Researcher: The target is a bacterial protein with a plasmid pRiA4b Orf3-like domain, and the binder is a nanobody.

Target: MKSYIIRIELEHSDPLVWRKVVMPAGATFNMLHDIVQQVSNFQSGYPSEGYHLFEFDLTEDGIRVTNDEEAYQEHQHFKKNKKMFAERLKNMEPKHKKYEEAYQERLSLVVRKPSSIKMDEFLEKHRELVYNYDFGDGWQFRIKLETIVDDYYFGFPTLLDGAETAPPEDVGGIPGFYEFLRIYRDKKHAEHKEIKDWADSQYFIEYDPDATNSQLKSRMYKKTEWDKIHHENYKVIEDKYRKN

Starting nanobody: QVQLQESGGGLVQAGGSLRLSCAASGSTSRINYMGWYRQAPGKEREFVAGISSFGSTNYADSVKGRFTISRDNAKNTVYLQMNSLKPEDTAVYYCAVGLNLMAYLRRGSPDAVDYWGQGTQVTVSS

What is the site like?

Modeller: Target loops supply Tyr51, His52 and the acidic Asp134, Asp137 and Asp170. Its helices present hydrophobic Phe180, Ile195 and Trp198 among glutamates. Numbering is sequential along each chain, not by antibody convention. All structures and binding effects here are predicted, not measured.

Researcher: What does Asn100Lys do in the binder's CDR3?

Modeller: The modelled interface deteriorates. Asparagine rests against target Gly172, whereas the lysine mutant has no reliable pose to explain the loss. We keep the starting design.

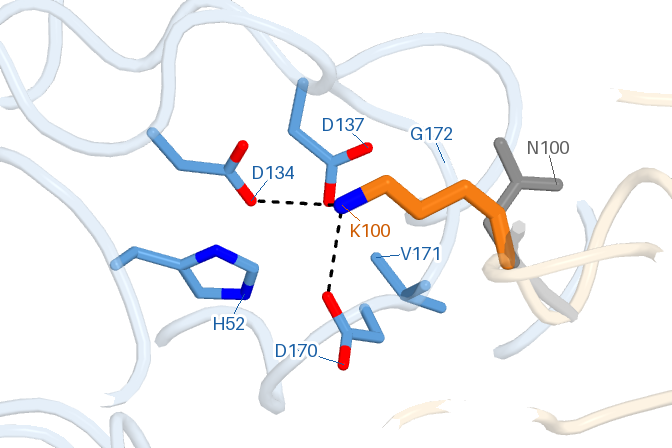
Asn100Lys near target Asp134, Asp137 and Asp170, with the old side chain gray, the new orange and target residues blue. The close-ups each come from a single predicted structure, whose polar contacts are dashed; the text counts only contacts that most of the models share.

Researcher: And Tyr104Phe, in the same loop?

Modeller: The modelled interface holds about level. Removing the hydroxyl costs a hydrogen bond to target Glu194, but the ring still lies against it and reaches Ile195, perhaps compensating. Tyrosine stays.

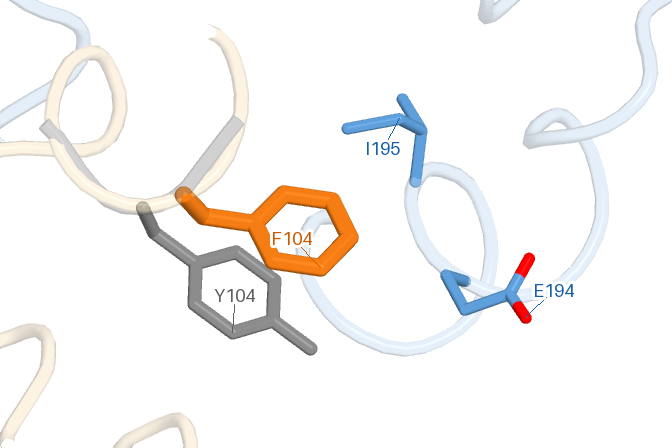
Tyr104Phe with target Glu194 and Ile195.

Researcher: What about Phe54Thr/Asn100Lys, spanning CDR2 and CDR3?

Modeller: The modelled interface improves, making this the best design so far. Lys100 forms salt bridges with target Asp134, Asp137 and Asp170. Thr54 retains phenylalanine's contact with target Trp198, adds Asp197 and hydrogen-bonds to Glu194. Since lysine alone does not help, the smaller threonine may let it settle among the aspartates, though threonine is untested alone.

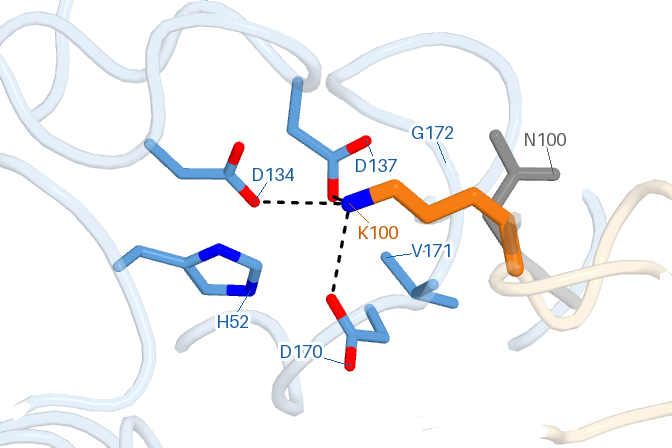
Asn100Lys with target Asp134, Asp137, Asp170 and Gly172.

Researcher: On that design, how does Arg30Ile/Ser52Glu fare?

Modeller: The modelled interface deteriorates sharply, with no trustworthy pose. In CDR1, Arg30 hydrogen-bonds to target Tyr51's backbone, which an isoleucine side chain cannot do. Binder Ser52 hydrogen-bonds to target Glu194, which glutamate might repel. Either could be responsible.

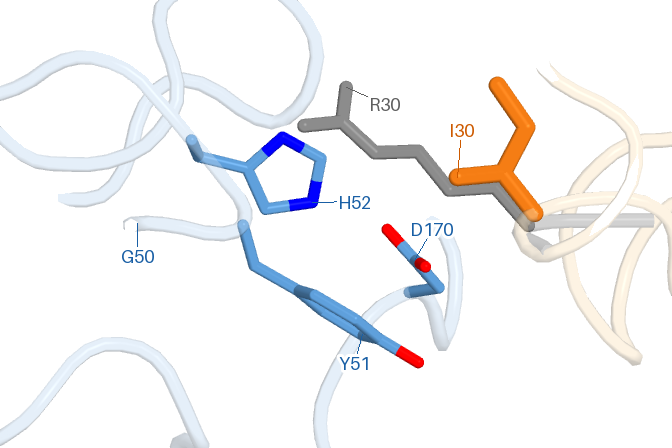
Arg30Ile, laid onto the earlier pose, near target Tyr51 and His52.

Researcher: What comes of Met102Leu in CDR3?

Modeller: It improves the modelled interface and is carried forward. Methionine touches target Gly176; leucine also covers Gly172 and Pro175, and its backbone hydrogen-bonds to Val171's. The shorter, branched side chain probably lets the main chains draw together.

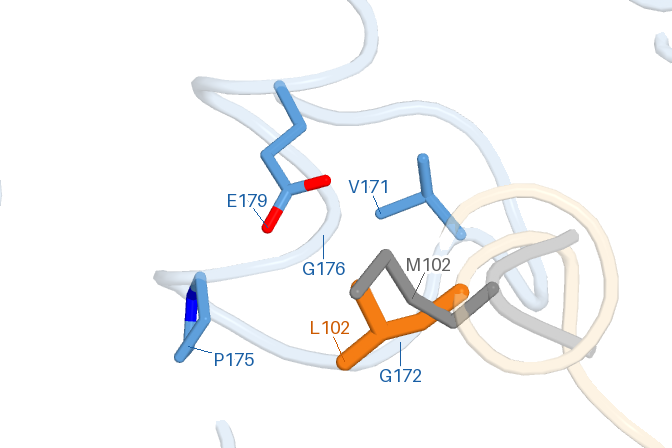
Met102Leu with target Val171, Gly172, Pro175 and Gly176.

Researcher: And Leu99Arg/Lys100Ser?

Modeller: Here the modelled interface deteriorates. Ser100 gives up lysine's salt bridges, while Arg99, like the leucine it replaces, only grazes the target. Positive charge one position along apparently cannot stand in, though the substitutions are not separated.

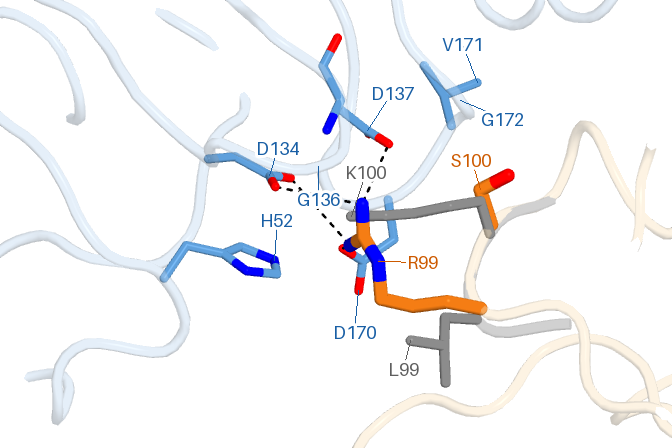
Leu99Arg/Lys100Ser near target Asp134, Asp137 and Asp170.

Researcher: What does Ser56Thr/Leu102Phe do?

Modeller: The modelled interface deteriorates markedly. Phe102 lies against target Gly176 and Glu179 but loses the backbone bond to Val171, perhaps through its bulk. In CDR2, Thr56 only brushes target Glu194, where serine sits closely. Both may contribute.

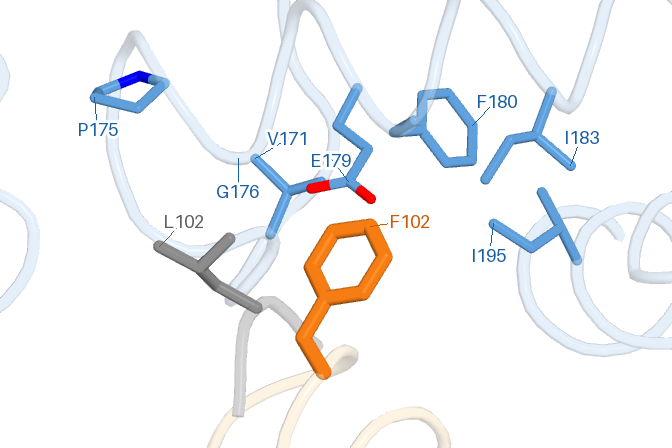
Leu102Phe near target Val171, Gly176 and Glu179.

Researcher: How about Asn32Ser/Tyr104Arg?

Modeller: A steep deterioration of the modelled interface follows, leaving the pose uncertain. In the best design so far, CDR1's Asn32 hydrogen-bonds to target Trp198 and Tyr104 leans on Glu194. Serine may be too short, or arginine a poor replacement for the ring despite the nearby acids.

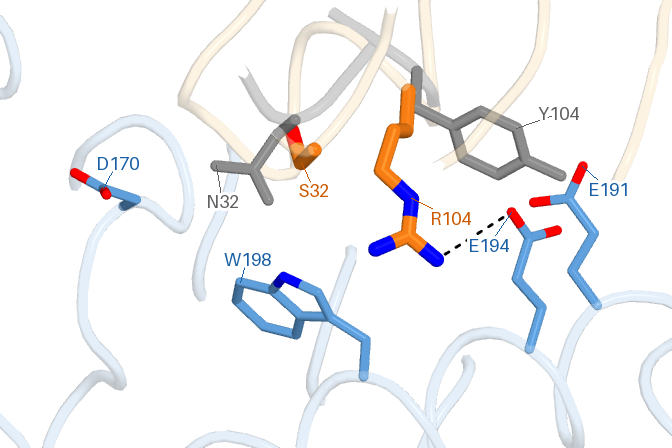
Asn32Ser/Tyr104Arg near target Asp170, Glu194 and Trp198.

Researcher: What happens with Arg107Gly in CDR3?

Modeller: The modelled interface deteriorates greatly. The salt bridge to target Glu191 disappears, the nanobody shifts, and CDR2 loses contacts with target Glu194 and Trp198. Arginine seems to anchor the pose, although glycine could also loosen the loop.

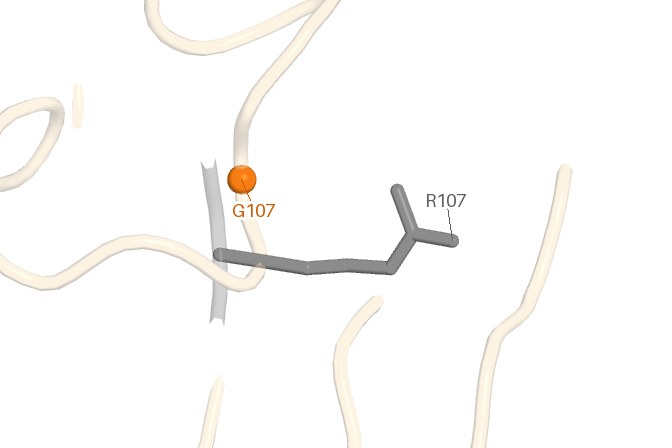
Arg107Gly, with the old binder laid onto the new pose and no target residue close enough to draw.

Researcher: And Leu99Phe by itself?

Modeller: This strongly deteriorates the modelled interface, and no dependable pose emerges. Leucine scarcely reaches target Asp170, so contacts do not explain it; position 99 may support CDR3's shape.

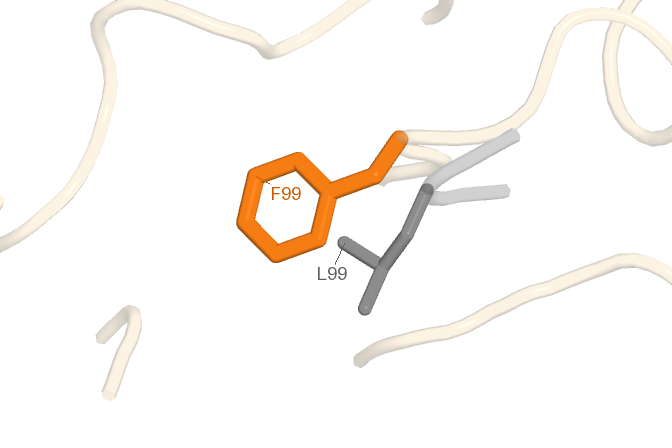
Leu99Phe, with no target residue close enough to draw.

Researcher: What of Ser53Thr/Tyr104Leu?

Modeller: The modelled interface deteriorates severely, with the binder's placement unresolved. Ser53 in CDR2 only skims target Trp198, while Tyr104 rests on Glu194. Added bulk at 53 or the missing ring at 104 could matter.

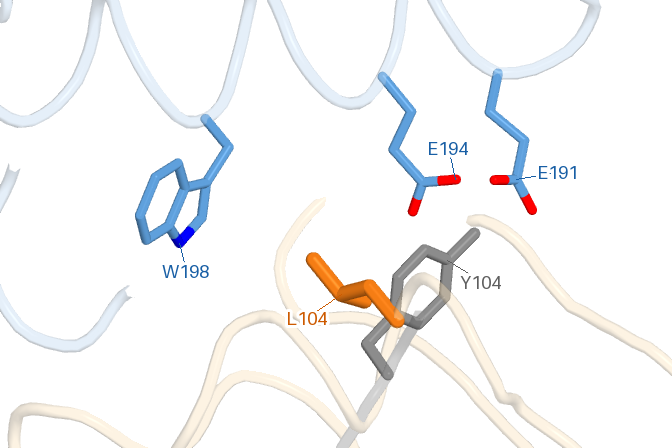
Tyr104Leu near target Glu191, Glu194 and Trp198.

Researcher: How does Leu105Phe compare, in CDR3?

Modeller: The modelled interface deteriorates. Leucine touches target Glu179, and phenylalanine adds Gly176, Phe180, Ile183 and Ile195. The contacts leave the loss unexplained, but show that touching more of the target need not mean a better fit.

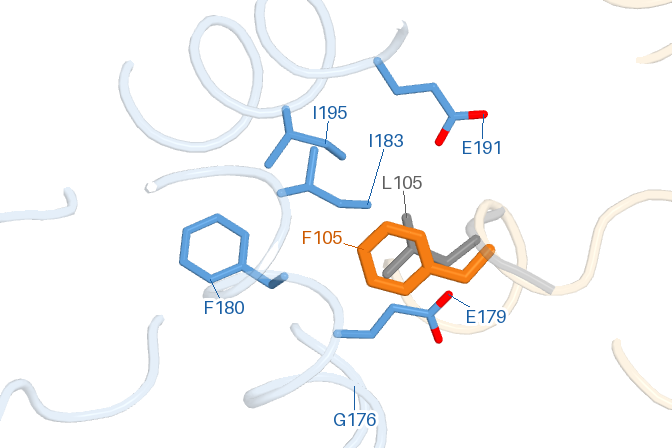
Leu105Phe among target Glu179, Phe180, Ile183 and Ile195.

Researcher: And Thr54Ile/Tyr104His?

Modeller: The deterioration in the modelled interface is large, and the pose is in doubt. Isoleucine removes Thr54's hydroxyl beside target Trp198, in acidic surroundings, and histidine offers Glu194 a smaller, more polar ring than tyrosine. Their effects cannot be separated.

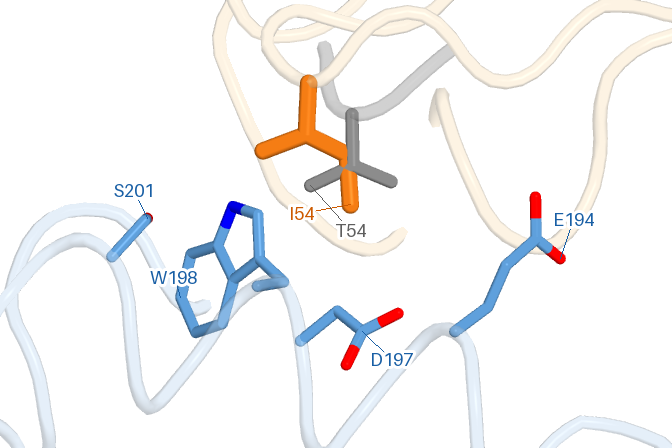
Thr54Ile near target Glu194, Asp197 and Trp198.

Researcher: What does Leu102Met/Leu105Ile give?

Modeller: The modelled interface deteriorates considerably. Met102 touches only target Gly176 and loses the Val171 backbone bond, matching the earlier preference for leucine. Ile105 adds target Ile183 and Ile195, but binder Arg106 loses its salt bridge to Glu179, so methionine may not be the whole cause.

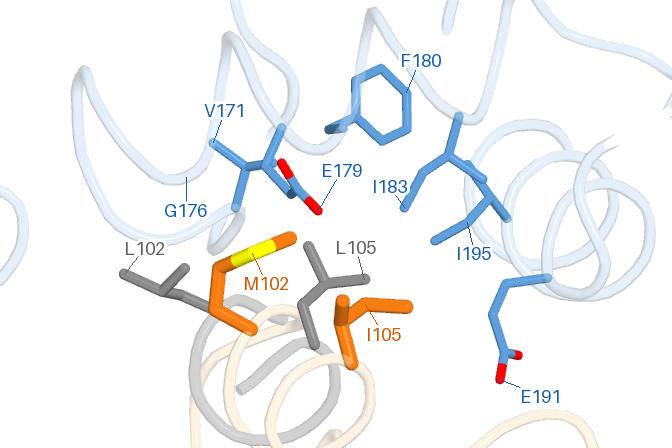
Leu102Met/Leu105Ile near target Val171, Gly176, Glu179 and Ile195.

Researcher: What about Arg30Trp/Arg107Asn?

Modeller: With these, the modelled interface deteriorates sharply and no credible pose remains. They remove the arginines that meet target Tyr51 and His52 on one side and Glu191 on the other. Losing positive charge plausibly hurts on this acidic surface, consistent with Arg107Gly.

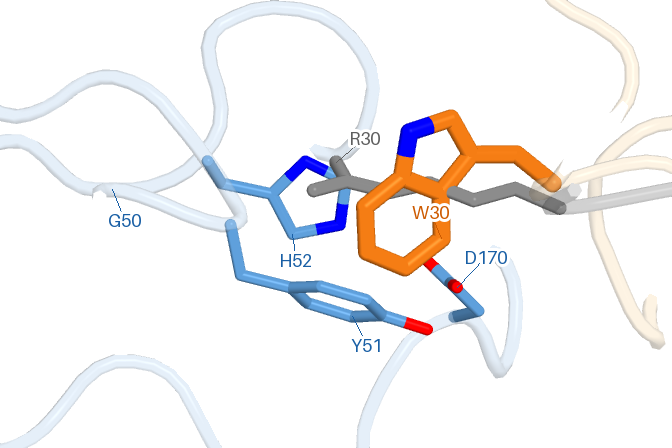
Arg30Trp, laid onto the earlier pose, near target Tyr51 and His52.

Researcher: And Ser56Gly?

Modeller: The modelled interface improves, and this becomes the best design so far. Glycine hardly touches target Glu194, unlike serine, and binder Ser52 and Tyr104 lose their contacts with it too. Contacts do not explain the gain; glycine may ease the CDR2 turn.

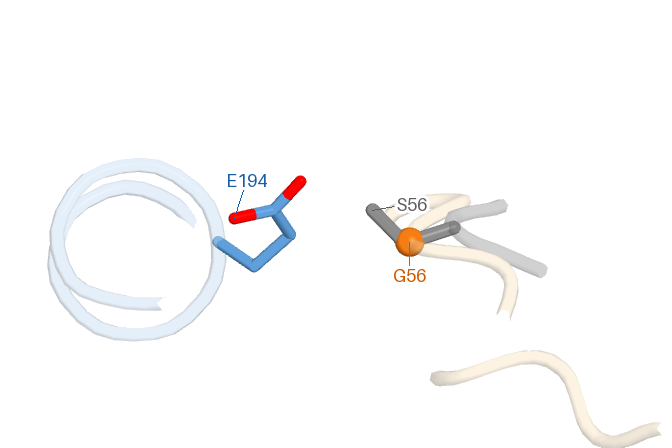
Ser56Gly beside target Glu194.

Researcher: From there, what does Asn32Gln/Asn58Leu do?

Modeller: The modelled interface improves, and both are kept. The longer Gln32 retains the hydrogen bond to target Trp198, adds one to Asp170 and nestles against both. In CDR2, Asn58 grazes target Glu191, while leucine makes no lasting contact. Glutamine's reach is the likelier explanation, but neither substitution is tested alone.

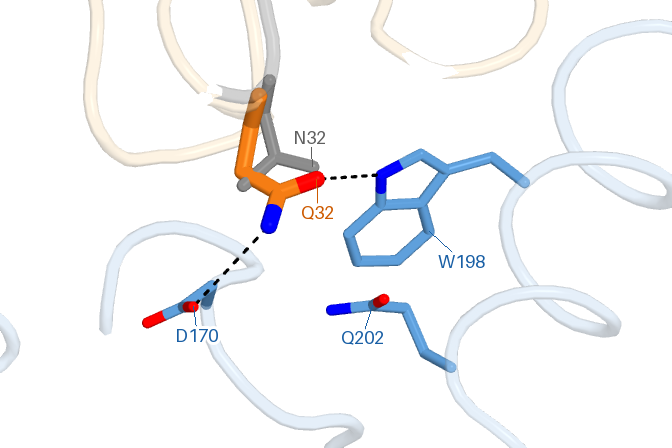
Asn32Gln with target Asp170, Trp198 and Gln202.

Researcher: Which design is best overall?

Modeller: That mutant, carrying Asn32Gln/Phe54Thr/Ser56Gly/Asn58Leu/Asn100Lys/Met102Leu. Its modelled interface is greatly improved over the start and is predicted with confidence.

Final nanobody: QVQLQESGGGLVQAGGSLRLSCAASGSTSRIQYMGWYRQAPGKEREFVAGISSTGGTLYADSVKGRFTISRDNAKNTVYLQMNSLKPEDTAVYYCAVGLKLLAYLRRGSPDAVDYWGQGTQVTVSS

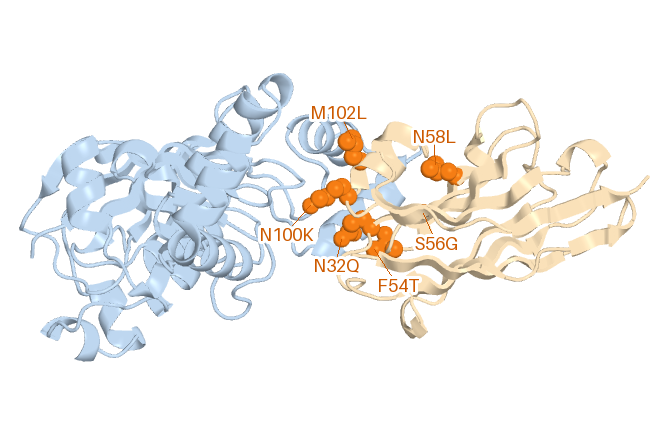
The final complex, with the target pale blue, the binder pale orange and side chains that differ from the start as orange spheres.

Researcher: So what does this target want from a binder?

Modeller: The predictions favor a CDR3 with well-placed positive charges: Lys100 among target Asp134, Asp137 and Asp170, Arg106 at Glu179, and Arg107 at Glu191. Lysine's benefit appears only alongside Thr54. Between those charges they favor leucines, with the backbones of Leu101 and Leu102 bonding to target Asp170 and Val171, and Leu105 against Gly176 and Phe180. Position 104 appears to suit tyrosine or phenylalanine, near target Ile195.

Outside CDR3, they favor Gln32 spanning target Asp170 and Trp198, a small polar Thr54 against Trp198, and glycine at 56, with Arg30 retained beside Tyr51. They argue against removing Arg107 and against phenylalanine at 99 or 105. Less certainly, because the evidence comes from paired substitutions, avoid phenylalanine at 102, an acid at 52 facing target Glu194, and replacing Arg30.